# Mutating a minibinder against Cas2

The target was the CRISPR-associated endoribonuclease Cas2 from Methanomicrobiales.

Target sequence: MYVIIVYDINVDRVSKVCNFLRRYLTRVQNSVFEGEITDKQYAEIEYGLKHIIKKDEDSIRWYSFRMQDQVKVSSLGVEKADLCNII

Starting binder sequence: NNAWEKAKKKRKKAAKFMLKMNDKQIKFHKKEGASKKLIKELKDAKKTVKKLADTYVKTGDKKALIDALAKEANKQKNSYVKALFEVTIDLAKQ

A model of the two together, with the target as the first chain:
């Protein structure tokens, strides 16, 4: 699957998030990662992010693309309803 | 008006990045064997993003850009085309 991750993380944790995501994905902007990953890697990323972030301070949104499925939009932390739609 | 020109240069850079990310999404769908119809729809959506981004570069109105992108996203029945606009909104908010 192909993923794009966009995030807004408190300065206290942003380096840890970046160092973690670099193991799986390419950083294309300060707060944007993208790349092709497996289902196992997706599960590893989700698990790791859940253990790094503070849900009441941090925000992560990612898009997962597959040809057999619709686009999956997922988020952790603070969510803006106008940005997150599951079709 | 040096501050305005510096801000416009930053907006131009942001616009180029939005289009680059649209191209990456289209490239992935081509690689995975997407239909000619879907690829055309994604390319047409990118043309719309380019028009809106060019206006944003000229005007500096980020809210108008985001509102217009959201309006386009809400018109879409195809989730891949909708996601092209939604990703672009998230990039614009950076």

All structures and binding outcomes described here were computed, and none was measured.

## Step 1: V87I

V87I left the binder about as likely to bind as before, by the model. The valine, in helix 4, lay against target strand residues I4 and Y63. Isoleucine kept both and reached target F65 with its extra carbon, but binder K24 and F28 lost their packing against target E34 and E36, respectively. The gain and losses may have cancelled. The starting design remained the parent, the best design so far.

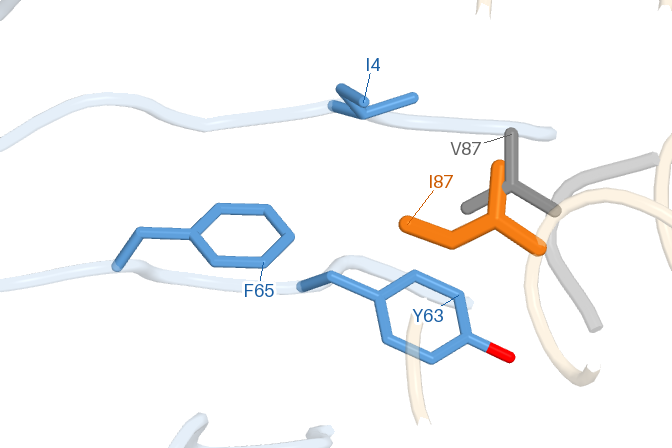
V87I beside target I4, Y63 and F65, with the old side chain in gray, the new one in orange and target residues in blue. Only one of the repeated predictions is pictured each time, with dashes for its possible hydrogen bonds; the discussion ignores those that don't recur across predictions.

## Step 2: Y80D + F85Y

Y80D + F85Y came out far ahead in the prediction. In helix 4, Y80 had rested on target F65, R66 and V71 and hydrogen-bonded to the backbone of R66 and D69. Aspartate gave all that up for a hydrogen bond to the backbone of target V71. Binder position 85 had no lasting target contact as either residue.

Elsewhere, binder Q25 left target I4, and binder E32 no longer sat near the like charge of target E36. A short polar side chain may have suited this stretch of target backbone better than a bulky ring, though neither mutation was tested alone. The pair became the new parent.

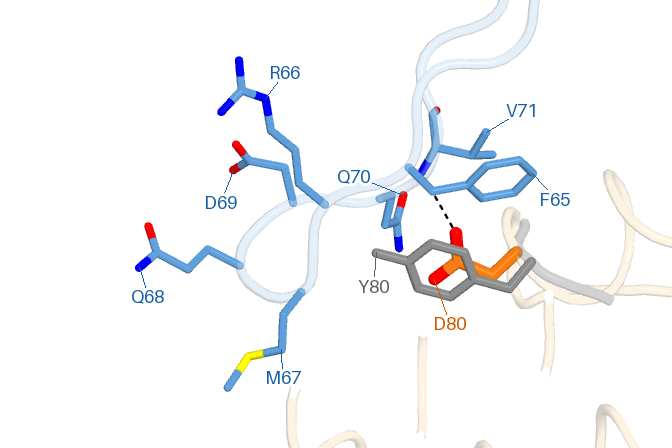
Y80D next to the target segment from F65 to V71.

## Step 3: D80E + L91F

The model rated D80E + L91F less likely to bind than the parent. The longer glutamate moved its hydrogen bond from the backbone of target V71 to that of Q70 and leaned on V71. Further along helix 4, phenylalanine kept the leucine's contact with target V32 and added I4 and V6.

Despite the extra packing, binder E32 was back near target E36. That repulsion, the shifted hydrogen bond or crowding by the ring could each have contributed. Both mutations were dropped.

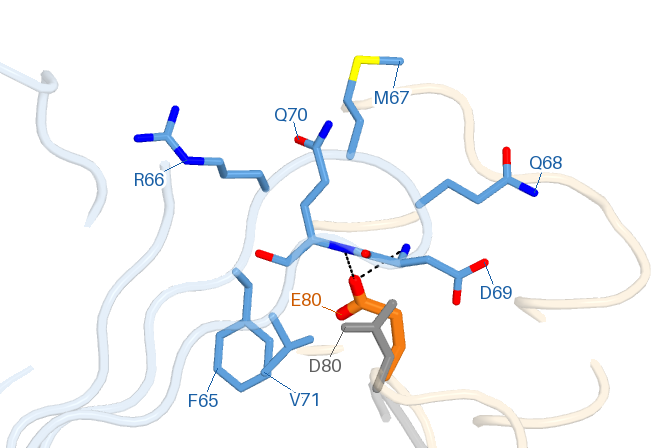
D80E alongside target residues F65 through V71.

## Step 4: V87I

V87I, now on the parent carrying D80 and Y85, came out behind in the prediction. Isoleucine again added target F65 to I4 and Y63, and binder K24 and F28 again lost their packing on the target glutamates. This time binder A83 also lost target F65. The larger side chain seemed to gain its contact at the expense of others, so valine stayed.

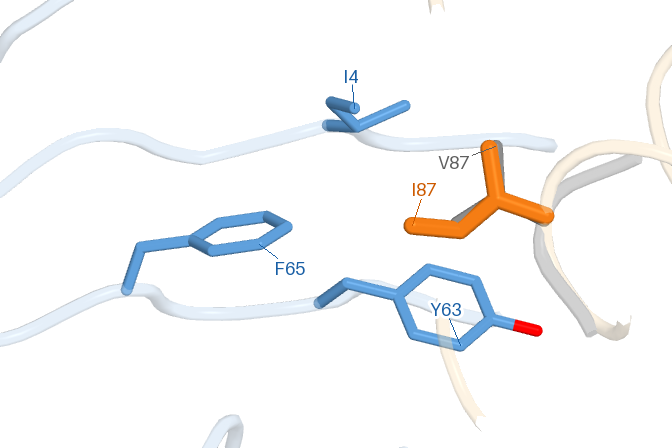
V87I with target I4, Y63 and F65.

## Step 5: F28L + E86R

With F28L + E86R, the design was far less likely to bind, by the model. In helix 1, F28 had spanned target Y2, E36 and F65, and leucine no longer reached E36. In helix 4, R86 still lay on target Y63, gained a main-chain hydrogen bond to it, and both touched target I86 and bonded to its backbone.

The binder shifted on the target, however. Its E32 picked up target R66 and M67 and its H29 met F65, while the salt bridge from binder K31 to target E36 broke. Binder M21 and A83 lost packing too. The new contacts apparently did not compensate, and the parent was kept.

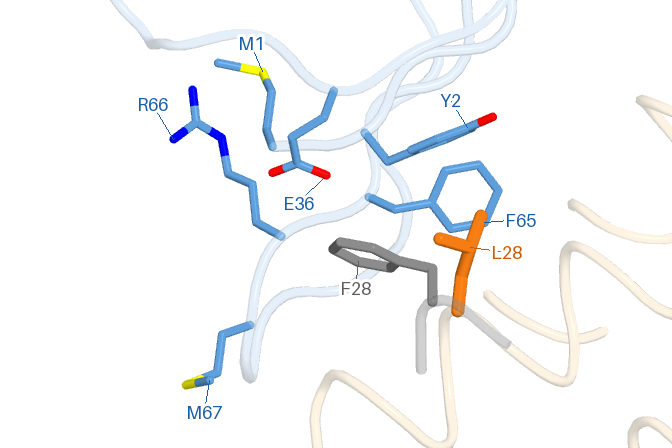
F28L among target M1, Y2, E36, F65, R66 and M67.

## Step 6: K24R

K24R alone fell behind the parent in the prediction. Lysine and arginine at this helix 1 position both lay against target E34 and formed a salt bridge with it, so the contacts did not explain the result. Keeping the charge was not enough, and K24 was retained.

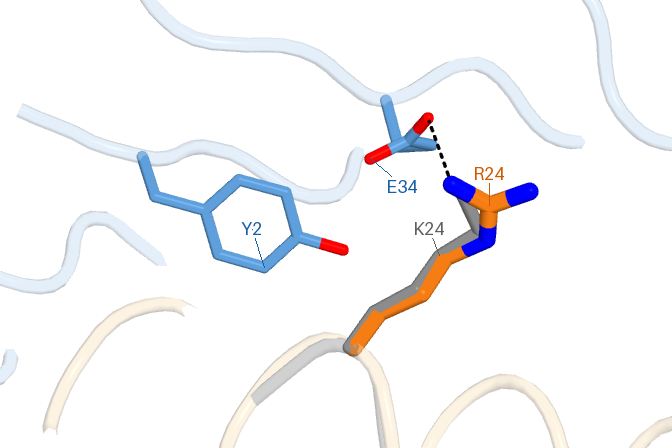
K24R near target Y2 and E34.

## Step 7: K24N + E32I

K24N + E32I made binding less likely, by the model. Short, neutral asparagine offered target E34 a hydrogen bond in place of the lysine's salt bridge and packing. Isoleucine at binder position 32 touched target M67, as glutamate had, and binder H29 gained target F65. The lost charge pair was a plausible cause, although the two mutations could not be separated. Neither was carried forward.

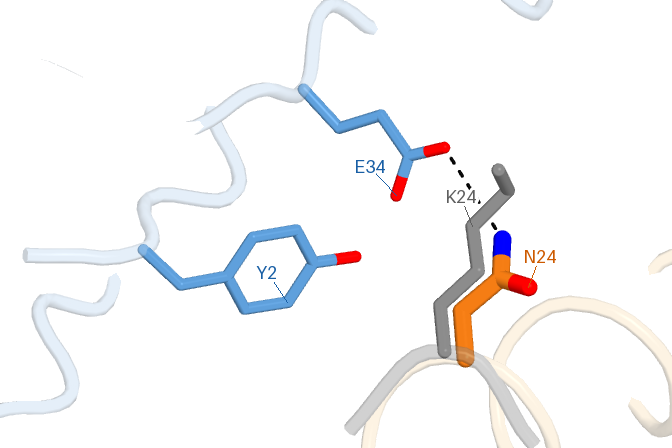
K24N with target Y2 and E34.

## Step 8: E86D + K93R

The prediction put E86D + K93R ahead of the parent. Both positions were in helix 4. Aspartate kept the glutamate's packing on target Y63 and added a main-chain hydrogen bond to it. K93 had only grazed target A81, whereas arginine lay against target D82 and formed a salt bridge with it.

Either could have helped, since backbone bonds hold neighbouring chains in place and the broad charged tip of arginine pairs well with a carboxylate. This design became the parent.

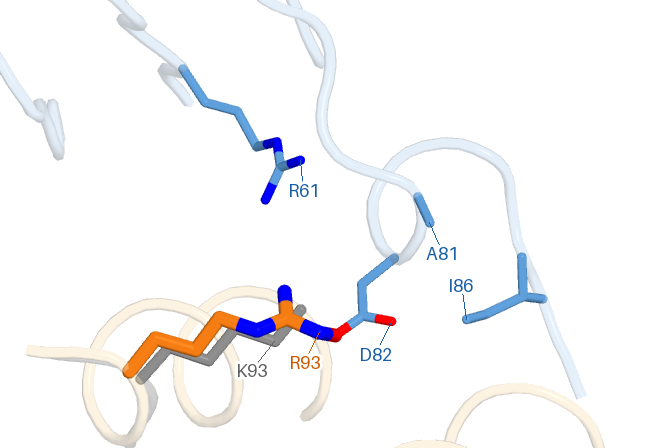
K93R near target R61, A81, D82 and I86.

## Step 9: F28M + L91Y

F28M + L91Y came out far behind in the prediction, and the model could not place the binder reliably. In the parent, F28 covered target Y2, E36, F65 and R66, while L91 touched target V32. Methionine removed a flat, rigid ring, and tyrosine brought bulk and a hydroxyl to a nonpolar contact. Either might have been disruptive, but there were no trustworthy new contacts to inspect. The pair was discarded.

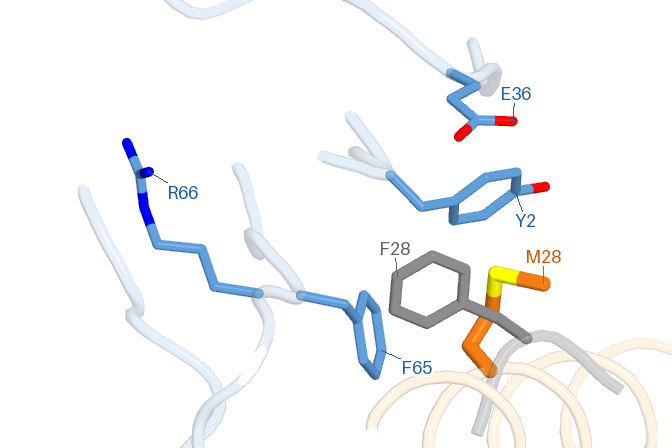
F28M with target Y2, E36, F65 and R66.

## Step 10: F28L + L38V

By the model, F28L + L38V was less likely to bind. L28 held target Y2 and F65 but lost E36 and R66. In helix 2, the shorter V38 no longer reached target Q68.

The binder shifted much as in step 5: its E32 moved onto target R66 and M67, M21 left target E34, and K31 lost its salt bridge. Binder F17 also left target V32. F28L was common to both steps, suggesting that the ring helped set the position of helix 1. The parent stood.

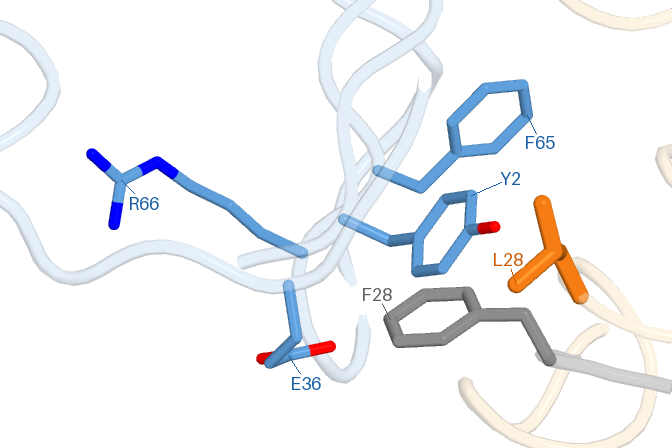
F28L against target Y2, E36, F65 and R66.

## Step 11: K31W + K82R

K31W + K82R left the design far less likely to bind in the model, with no dependable placement on the target. K31, in helix 1, had formed a salt bridge with target E36, which bulky, neutral tryptophan could not do. Binder K82, in helix 4, had made no persistent target contact. That made K31W the likelier cause, though it was not isolated. Both lysines stayed.

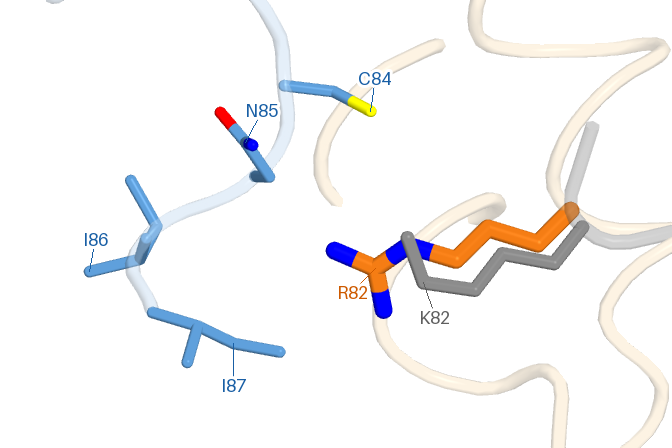
K82R with target C84, N85, I86 and I87.

## Step 12: F28Y + K31H

The F28Y + K31H design landed far behind in the prediction. Tyrosine added only a hydroxyl, yet it kept just target Y2 from the phenylalanine's patch. Histidine, shorter than lysine and mostly uncharged, lost the salt bridge to target E36.

Binder S35 and L38 also let go of target Q68, and binder F17 lost V32. New contacts from binder E32, D80 and Q94 apparently could not offset having both mutated positions detached from target E36. The parent was unchanged.

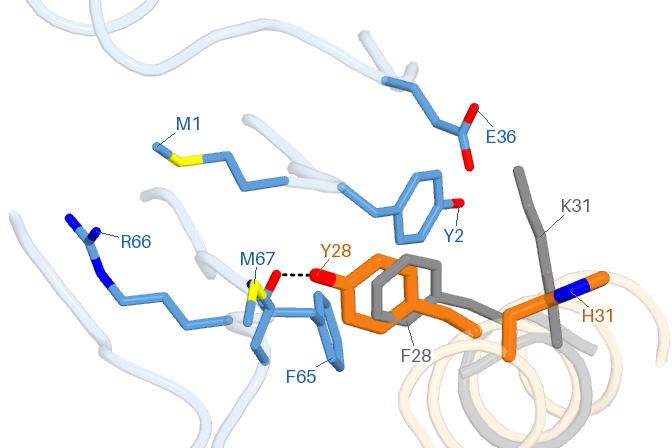
F28Y + K31H facing target M1, Y2, E36, F65, R66 and M67.

## Step 13: F17Y + Q94Y

F17Y + Q94Y was much less likely to bind, according to the model. In helix 1, F17 had packed against target V28, Q29 and V32, but tyrosine only brushed V28 and Q29. At the binder's C terminus, Y94 touched target V6 where glutamine had touched V32.

Binder F28 lost target R66, and the contacts with target Q68 disappeared, although binder Q25, E32 and S79 gained packing. The hydroxyl at position 17 may have fitted poorly against the valines, but Q94Y could also have contributed. Neither was kept.

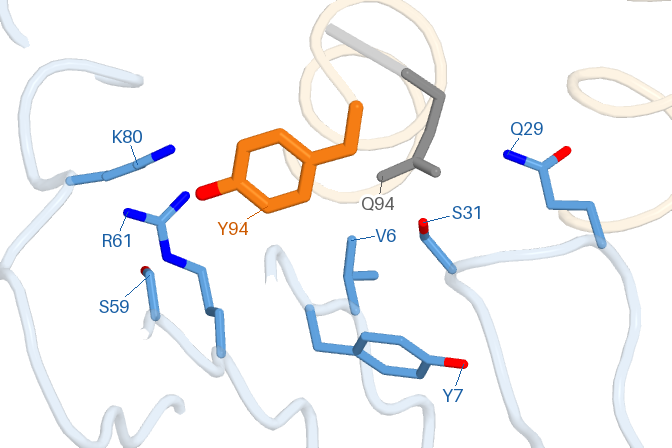
Q94Y near target V6, Y7, Q29, S31, S59, R61 and K80.

## Step 14: H29L

H29L came out ahead in the prediction. The histidine, in helix 1, had made only glancing contact with target F65 and Q68. Leucine settled against target M67, while binder K24 gained target Y2 and binder F28 gained target M1.

As the only mutation, H29L could take the credit. A nonpolar side chain probably matched the methionine better and let the helix sit more closely. This became the new parent.

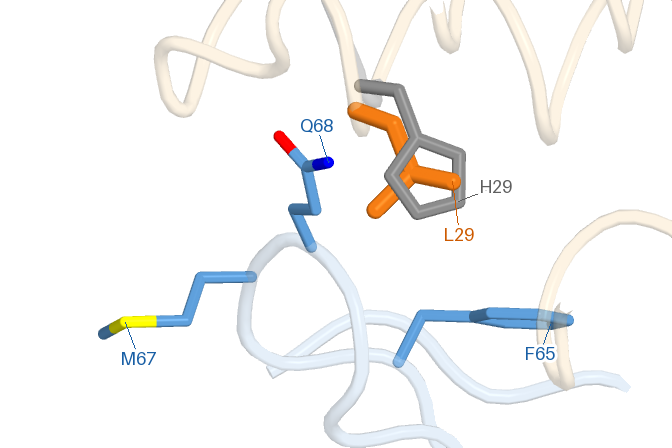
H29L beside target F65, M67 and Q68.

## Step 15: A83I

A83I made the design far less likely to bind, by the model. The alanine in helix 4 had fitted against target F65 and V71. Isoleucine touched Y63 and F65 instead, and the binder shifted. Its F28 lost target R66 and its S35 and L38 lost Q68, while its E32 gained M67. There was probably too little room for a branched side chain, and alanine was retained.

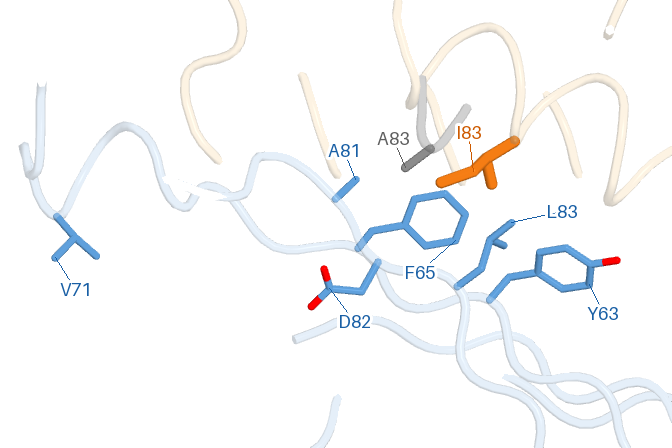
A83I among target Y63, F65, V71, A81, D82 and L83.

## Step 16: S35D + S79P

The prediction placed S35D + S79P far behind the parent. S35, in the loop after helix 1, had a main-chain hydrogen bond to target Q68, and aspartate held no stable contact. In helix 4, S79 had skimmed target D69 and V71, whereas proline packed on Q70.

Binder F28, L29 and L38 lost target R66, M67 and Q68, respectively, and binder E32 again approached target E36. New packing by binder M21 and E32 did not rescue the design. Either mutation may have loosened the hold on this target loop, and both were dropped.

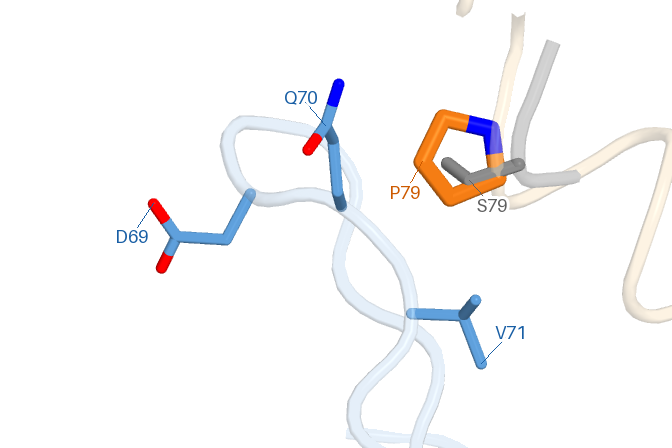
S79P next to target D69, Q70 and V71.

## Step 17: L91F + Q94K

L91F + Q94K came out far behind in the prediction, with the binder's placement left uncertain. In the parent, L91 and Q94 had touched target V32 and V6, respectively. A larger ring or a new charge may have suited those valines poorly, but no reliable structure showed which. The parent was kept.

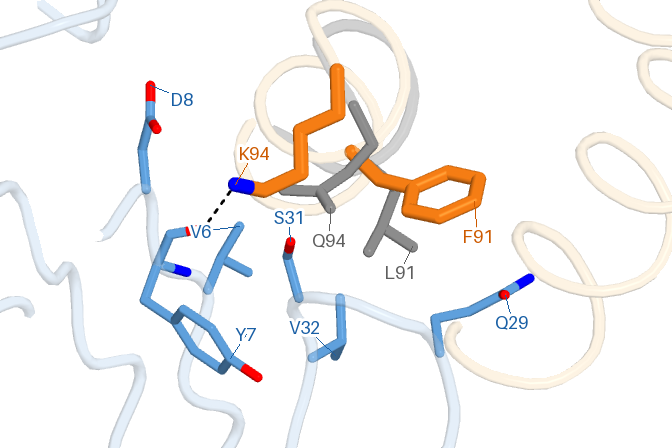
L91F + Q94K with target V6, Y7, D8, Q29, S31 and V32.

## The resulting design

The best design was the one from step 14, carrying H29L + Y80D + F85Y + E86D + K93R. By the model, it was far more likely to bind than the start, and its interface was predicted with confidence.

Final binder sequence: NNAWEKAKKKRKKAAKFMLKMNDKQIKFLKKEGASKKLIKELKDAKKTVKKLADTYVKTGDKKALIDALAKEANKQKNSDVKALYDVTIDLARQ

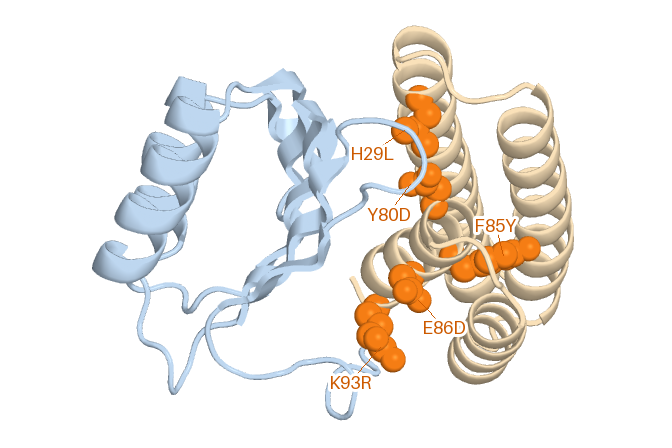
The final complex, with the target in pale blue, the binder in pale orange and side chains that differ from the start as orange spheres.

## What the predictions favored against Cas2

Binder helices 1 and 4 carried most of the interface. In helix 1, the predictions favored phenylalanine at 28 over target M1, Y2, E36, F65 and R66, and leucine at 29 against M67. Binder F17 and M21 covered the target strands around I4 and V32, while lysines at 24 and 31 paired with target E34 and E36. Just beyond the helix, S35 and L38 held target Q68.

In helix 4, compact side chains were favored: alanine at 83 and valine at 87 against the patch of target I4, Y63, F65 and V71, and leucine at 91 against V32. Aspartates bonded to the target loop backbone from position 80, to Y63 from 86, and to Y63 and R61 from 90. D80 and R93 each arrived with another mutation and ended up near a like charge, target D69 and R61 respectively, so their individual value remained uncertain.

The predictions argued against enlarging binder positions 83 and 87 or using arginine at 24. Designs that replaced F17, F28 or K31, or put an aromatic ring at 91, also fell behind, though always with a second mutation present. Extra local packing repeatedly failed to pay off when the binder lost its hold on target E36 or the R66 to Q68 loop.